A nanobody against an Oscillatoriales SH3 domain-containing protein

The binder covers a surface of short strands and loops on its target, an SH3 domain-containing protein from Oscillatoriales. The site includes a strand near the C-terminus, a proline-rich loop, and a patch where arginines lie beside leucine and methionine. All structures and effects described here come from computational prediction and may not reflect real binding.

Target sequence: MPQPKIYPHIIPAILAAYTILSSAALANQPPPPDAKGRFYNIDWPTWRVVDRDPRGLNCRRGPGINHSIVTRLRLMTLLTPVTPRRLEVDKDGDPWMEVRLSNGGSCFISANTWYVMPSWEEQGRR

Starting nanobody: QVQLVETGGGLVQAGGSLRLSCAASGNISSIFVMGWFRQAPGKQRELVAAIYTEDDAYYADSVKGRFTISRDNTKGSVYLQMNSLKPEDTAVYYCAALALTRRGYLNEYWGRGTQVTVSS

Structure prediction before any mutation:
């Protein structure tokens, strides 16, 4: 069985069909990314790192690659956005979201399907 | 829908070995990563190991060199070989799978867990 790709070559067709659906159905589902995999809506409580880089996903002091790295987050790490949710757009127009750290701090990650995805637990919520 | 069933837990003396198995069934073609988490009493659930393919595996620092994760992609099964077990490895071990949806989010599936107890 081939390993499924983790970024969203499938998203444009699904998003077009999905915009016709009722708003009640959309309210119960994670926010979709745009055609380039970018998340400009981060109103969802649970996210997972999907970055396969063995060094981990860089989490930075500010929005953009020009900001220093606070820590690296490994594959499958559960991410919780800060409250209130903070989305920042860097100088190239790319979205970054601020997430909580277990030590009480926070940092920014690139909000793109290459690195993170919103998650839905299908069975036995913890 | 995906169902995960763990087997292979039990009681073992320190220095011993156990092999955990996780059988996945249902719509398993969309699973892109599977892994093992563990939770000891009073602690947060923590990642132990995760695997994309046979060659692309990740381990928590506390288990590197002692534990080996492997995957049978044809069956959607995942295994955790646990060697040189220590009392601090005592926990409930959970199998987890992340499935990519066509809508750009992950479905998470979790097994019920299997108890591993390492006596000193």

Numbering is sequential along each chain and follows no antibody scheme. Mutations are always in the binder, and each variant is compared with the running best, initially the starting nanobody.

For the G104M/Y105V variant, in CDR3, predicted binding to the target deteriorates sharply. G104 only grazes target P33, F39, M117 and P118, while Y105 lies against target P30, P118 and W120. With bulk added at one position and removed at the next, no reliable pose emerges, and neither mutation can be singled out.

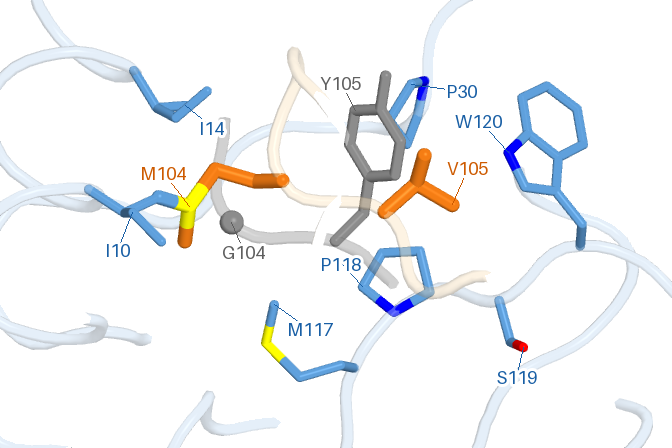
G104M/Y105V near target P30, M117, P118 and W120, with old side chains gray, new ones orange and target residues blue. Dashes in these pictures mark polar contacts in a single prediction; some don't hold up in repeat predictions, and the text doesn't count them.

The expected effect of F32L/N107P is that binding gets much weaker. F32 in CDR1 rests on target I6 and V50, and N107 in CDR3 hydrogen-bonds to target E122. Leucine offers less surface, while proline cannot donate that bond and constrains the backbone. Either could explain why the complex is no longer well defined.

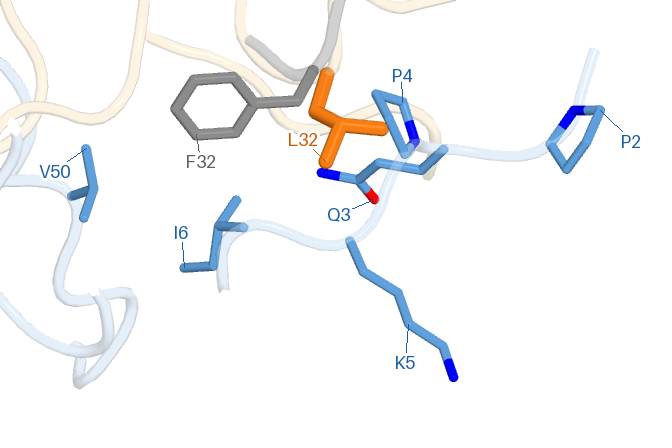
F32L, overlaid on the earlier pose, near target I6 and V50.

Carrying A96Q/L98R, the binder is expected to attach far less firmly. Both CDR3 residues face target M76, A96 from a distance and L98 closely. The variant finds no dependable placement, perhaps because larger polar groups suit the methionine poorly and the arginine would lie near target R48.

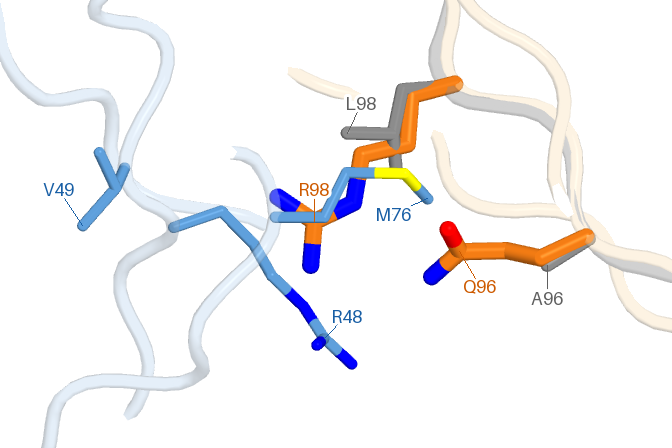
A96Q/L98R, overlaid on the earlier pose, near target R48 and M76.

With R102K, in CDR3, the interface is likely far worse than that of the running best. The arginine leans on target I10. Lysine keeps the charge and much of the aliphatic stem, so that contact does not explain why the pose becomes uncertain.

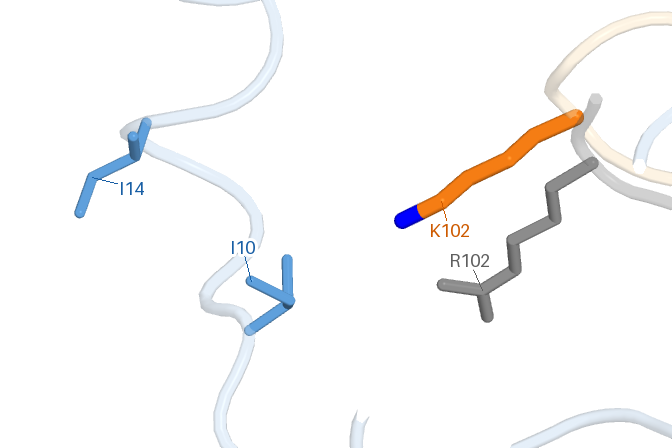
R102K near target I10 and I14.

For L106F/N107Y, modelled binding deteriorates greatly. L106 sits among target R48, M117 and S119, and its backbone hydrogen-bonds to that of target P118 and W120. Two aromatic rings may crowd this closely paired stretch of CDR3, and the N107 bond to target E122 may go too. No convincing complex forms.

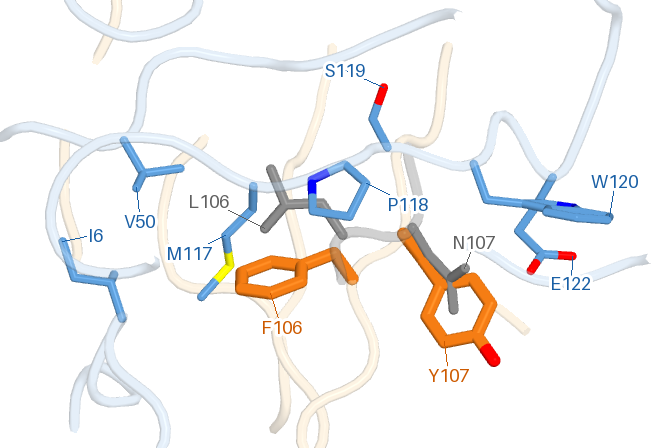
L106F/N107Y, overlaid on the earlier pose, near target M117 through W120 and E122.

E108A, also in CDR3, is expected to make binding much weaker. The glutamate forms a salt bridge with target R48 and a hydrogen bond with target S119, while its backbone pairs with target W120 and E122. Alanine leaves no settled pose, suggesting that the carboxylate is valuable despite the like charge of nearby target E121.

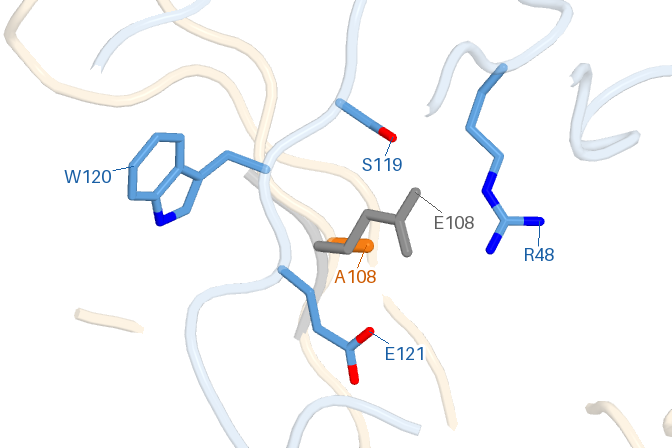
E108A, overlaid on the earlier pose, near target R48, S119, W120 and E121.

Carrying R102M/Y105L, the binder is predicted to hold much less firmly. Methionine removes the charge beside target I10, and leucine replaces the ring against target P30, P118 and W120. Both seem reasonable for nonpolar neighbors, so the old contacts do not account for the lack of a credible pose.

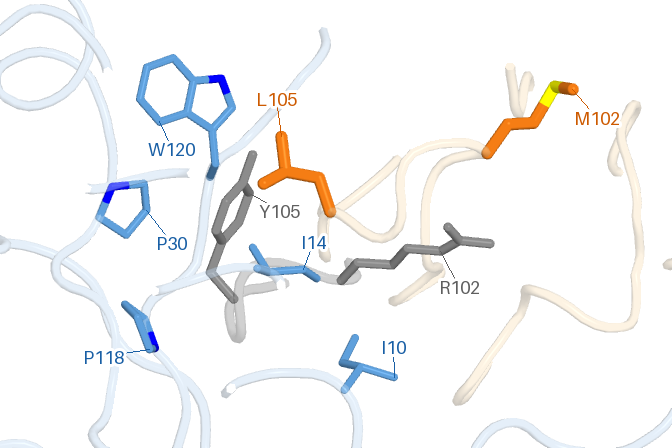
R102M/Y105L, overlaid on the earlier pose, near target I10, P30, P118 and W120.

The S30I/R103N interface is likely far poorer than that of the running best. S30 in CDR1 has no consistent partner, whereas R103 in CDR3 touches target I14 and hydrogen-bonds to target Q29. Asparagine may be too short to do both, although the isoleucine could also contribute to the uncertain placement.

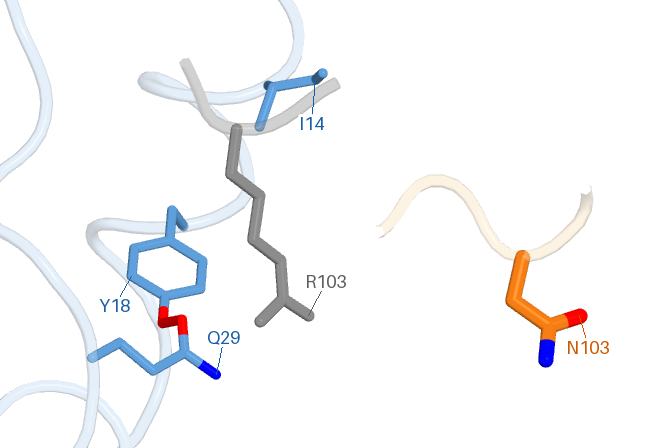
R103N, overlaid on the earlier pose, near target I14, Y18 and Q29.

For G104F, predicted binding improves. Where glycine only brushed the surface, phenylalanine settles against target P33 and M117, plausibly filling an open nonpolar space. Binder A50 also gains contact with target L75 and M76. G104F is carried forward as the running best.

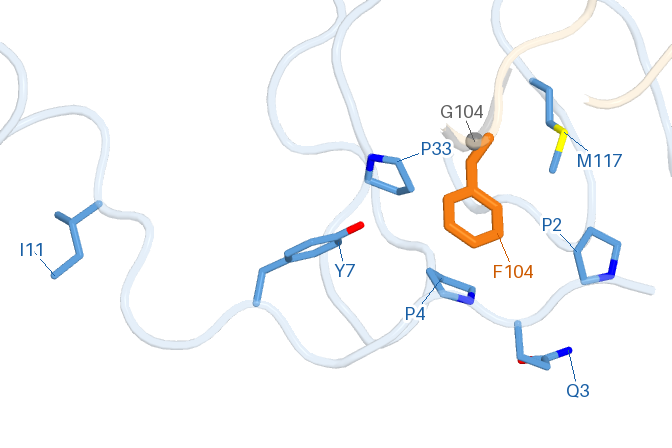
G104F near target P33 and M117.

The predicted effect of F32R/L98F is that binding gets stronger. F32 now only skims target V50, and its replacement has no stable contact. F98 keeps target M76 and adds target R48, whose flat charged group can suit an aromatic ring. Elsewhere, binder L47 picks up target L75, while binder A50 loses its new contacts and binder Y58 leaves target P54. The ring is the more evident explanation, but the mutations are not separated, and both join the running best.

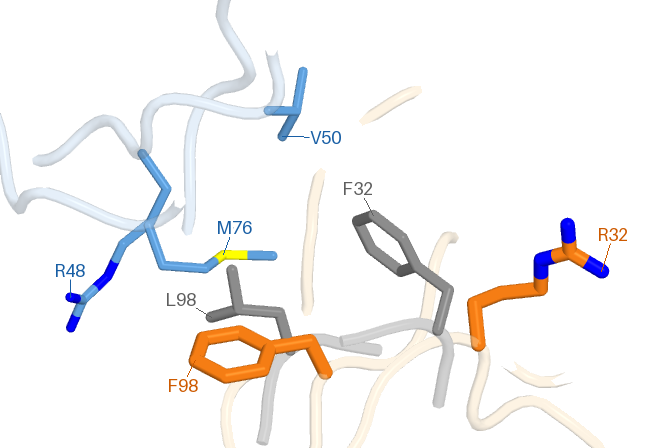
F32R/L98F near target R48, V50 and M76.

Carrying F98L/Y105L, the binder is expected to attach less firmly. L98 still meets target R48 and M76, and L105 keeps the tyrosine's partners while adding target W44 and S119. However, the pose shifts, with binder L100 leaving target M117 and binder L106 leaving target R48. Touching more residues need not mean a better fit, and both mutations are dropped.

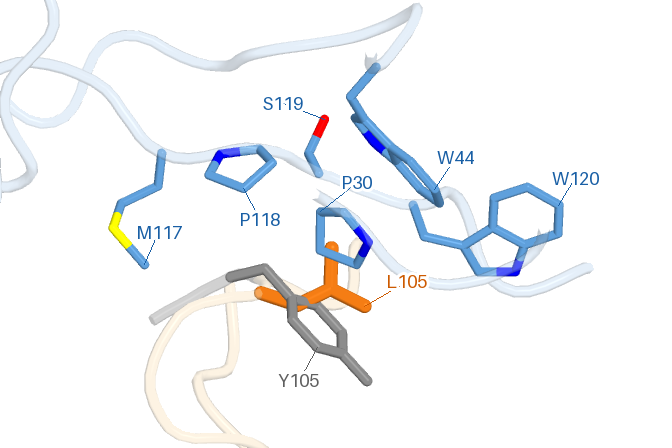
Y105L near target P30, W44, P118, S119 and W120.

With Y52F/E54D, in CDR2, the interface is likely better than that of the running best. F52 lies against target R52 and L75 as the tyrosine did, and D54 preserves the salt bridge to target R52. Binder Y58, L100 and L106 each lose a contact, so the contacts leave the gain unexplained. The pair is carried forward.

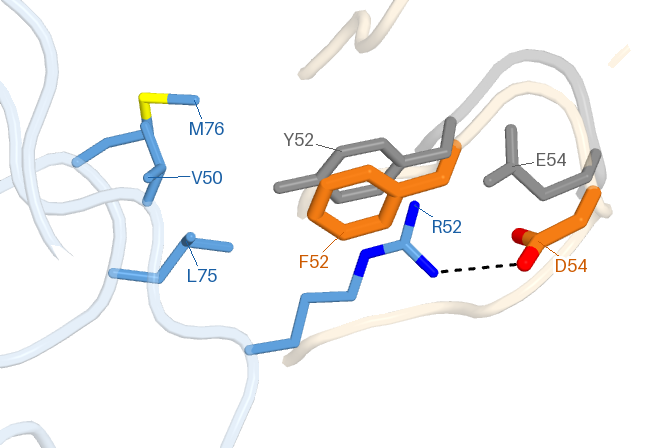
Y52F/E54D near target V50, R52, L75 and M76.

For F104P, computed binding persists about unchanged. Phenylalanine by now touches only target P33, and proline reaches both that residue and target M117. Neighboring R103 gains a hydrogen bond to the backbone of target P30. A compact nonpolar ring apparently serves as well as an aromatic one, and the running best keeps F104.

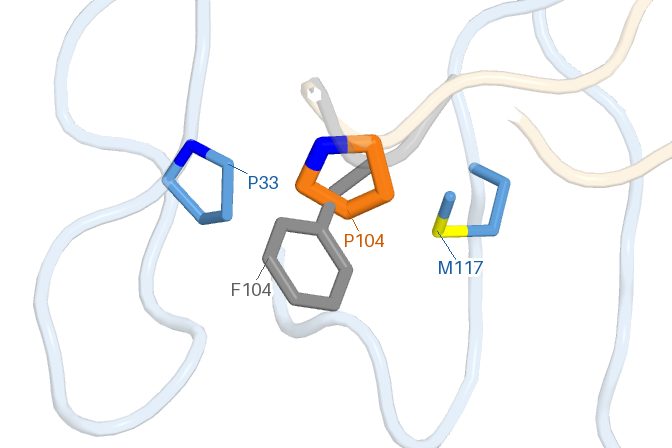
F104P near target P33 and M117.

F52I/E108I is expected to leave binding much weaker, with no trustworthy pose. Isoleucine replaces the ring against target R52 and L75, and at position 108 it cannot form the salt bridge to target R48. The result agrees with E108A, so losing the glutamate may be enough, and F52I cannot be judged separately.

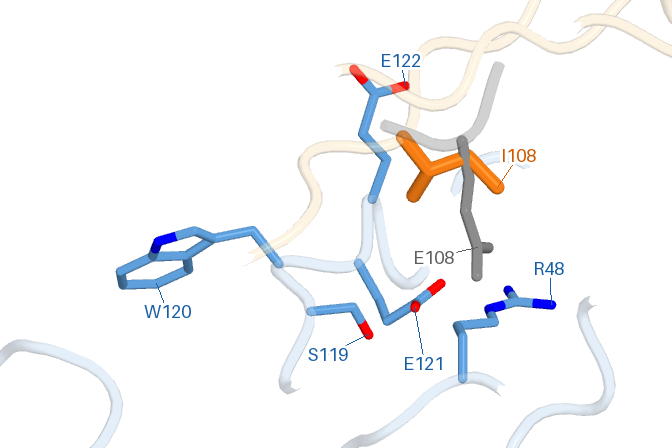
E108I near target R48 and S119 through E122.

Carrying F98D, the binder is predicted to attach far less firmly. The ring packed against target R48 and M76, whereas aspartate hardly reaches the methionine and forms no salt bridge with the arginine. New hydrogen bonds from binder Y58 and Y59 do not compensate. This position appears to need nonpolar bulk more than a complementary charge.

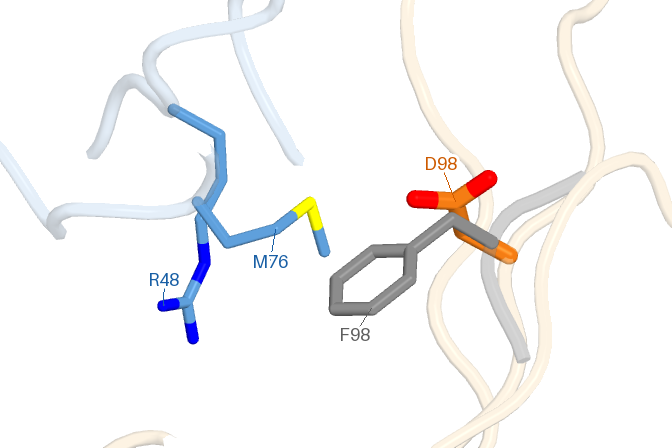
F98D near target R48 and M76.

The Y105D interface is likely about equal to that of the running best. Aspartate stays against target P30 and P118 and trades packing on target W120 for a hydrogen bond. Binder L100, F104 and L106 gain contacts, but binder E108 loses its backbone bond to target W120. These changes may cancel, and Y105 is retained.

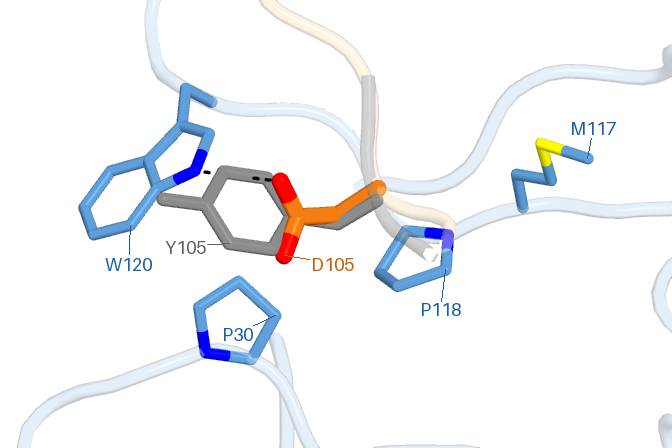
Y105D near target P30, M117, P118 and W120.

The best design overall carries F32R/Y52F/E54D/L98F/G104F. Its interface is confidently modelled, and it is predicted to bind far better than the start.

Final nanobody: QVQLVETGGGLVQAGGSLRLSCAASGNISSIRVMGWFRQAPGKQRELVAAIFTDDDAYYADSVKGRFTISRDNTKGSVYLQMNSLKPEDTAVYYCAAFALTRRFYLNEYWGRGTQVTVSS

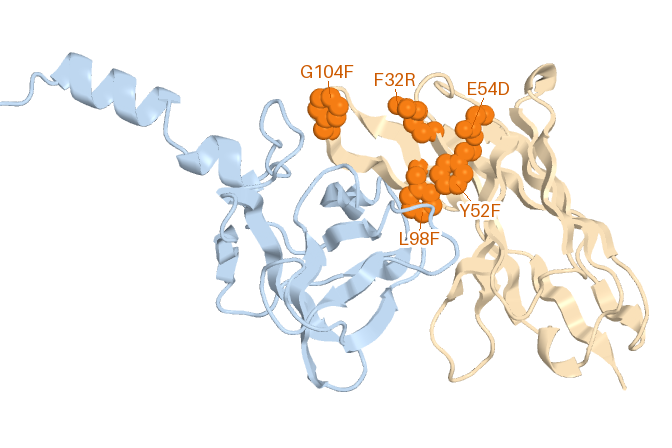
The final complex, with the target pale blue, the binder pale orange and side chains that differ from the start as orange spheres.

The predictions favor a CDR3 whose backbone pairs with target P118, W120 and E122 through binder L106 and E108, with the glutamate also bridging to target R48. They favor nonpolar bulk at binder position 98, with phenylalanine in the best design, against target R48 and M76, and phenylalanine or proline at 104 against target P33. Position 105 accepts tyrosine or aspartate. In CDR2, the favored arrangement puts aromatic F52 and Y58 on target L75 and acidic D54 and D56 around target R52, while framework D61 pairs with target R74.

The clearest things to avoid are removing the acid at binder position 108, placing one at 98, and using lysine at 102, although that last result comes only from the starting design. Changes to binder R103, L106 and N107 also warrant caution, though they were tried only in pairs.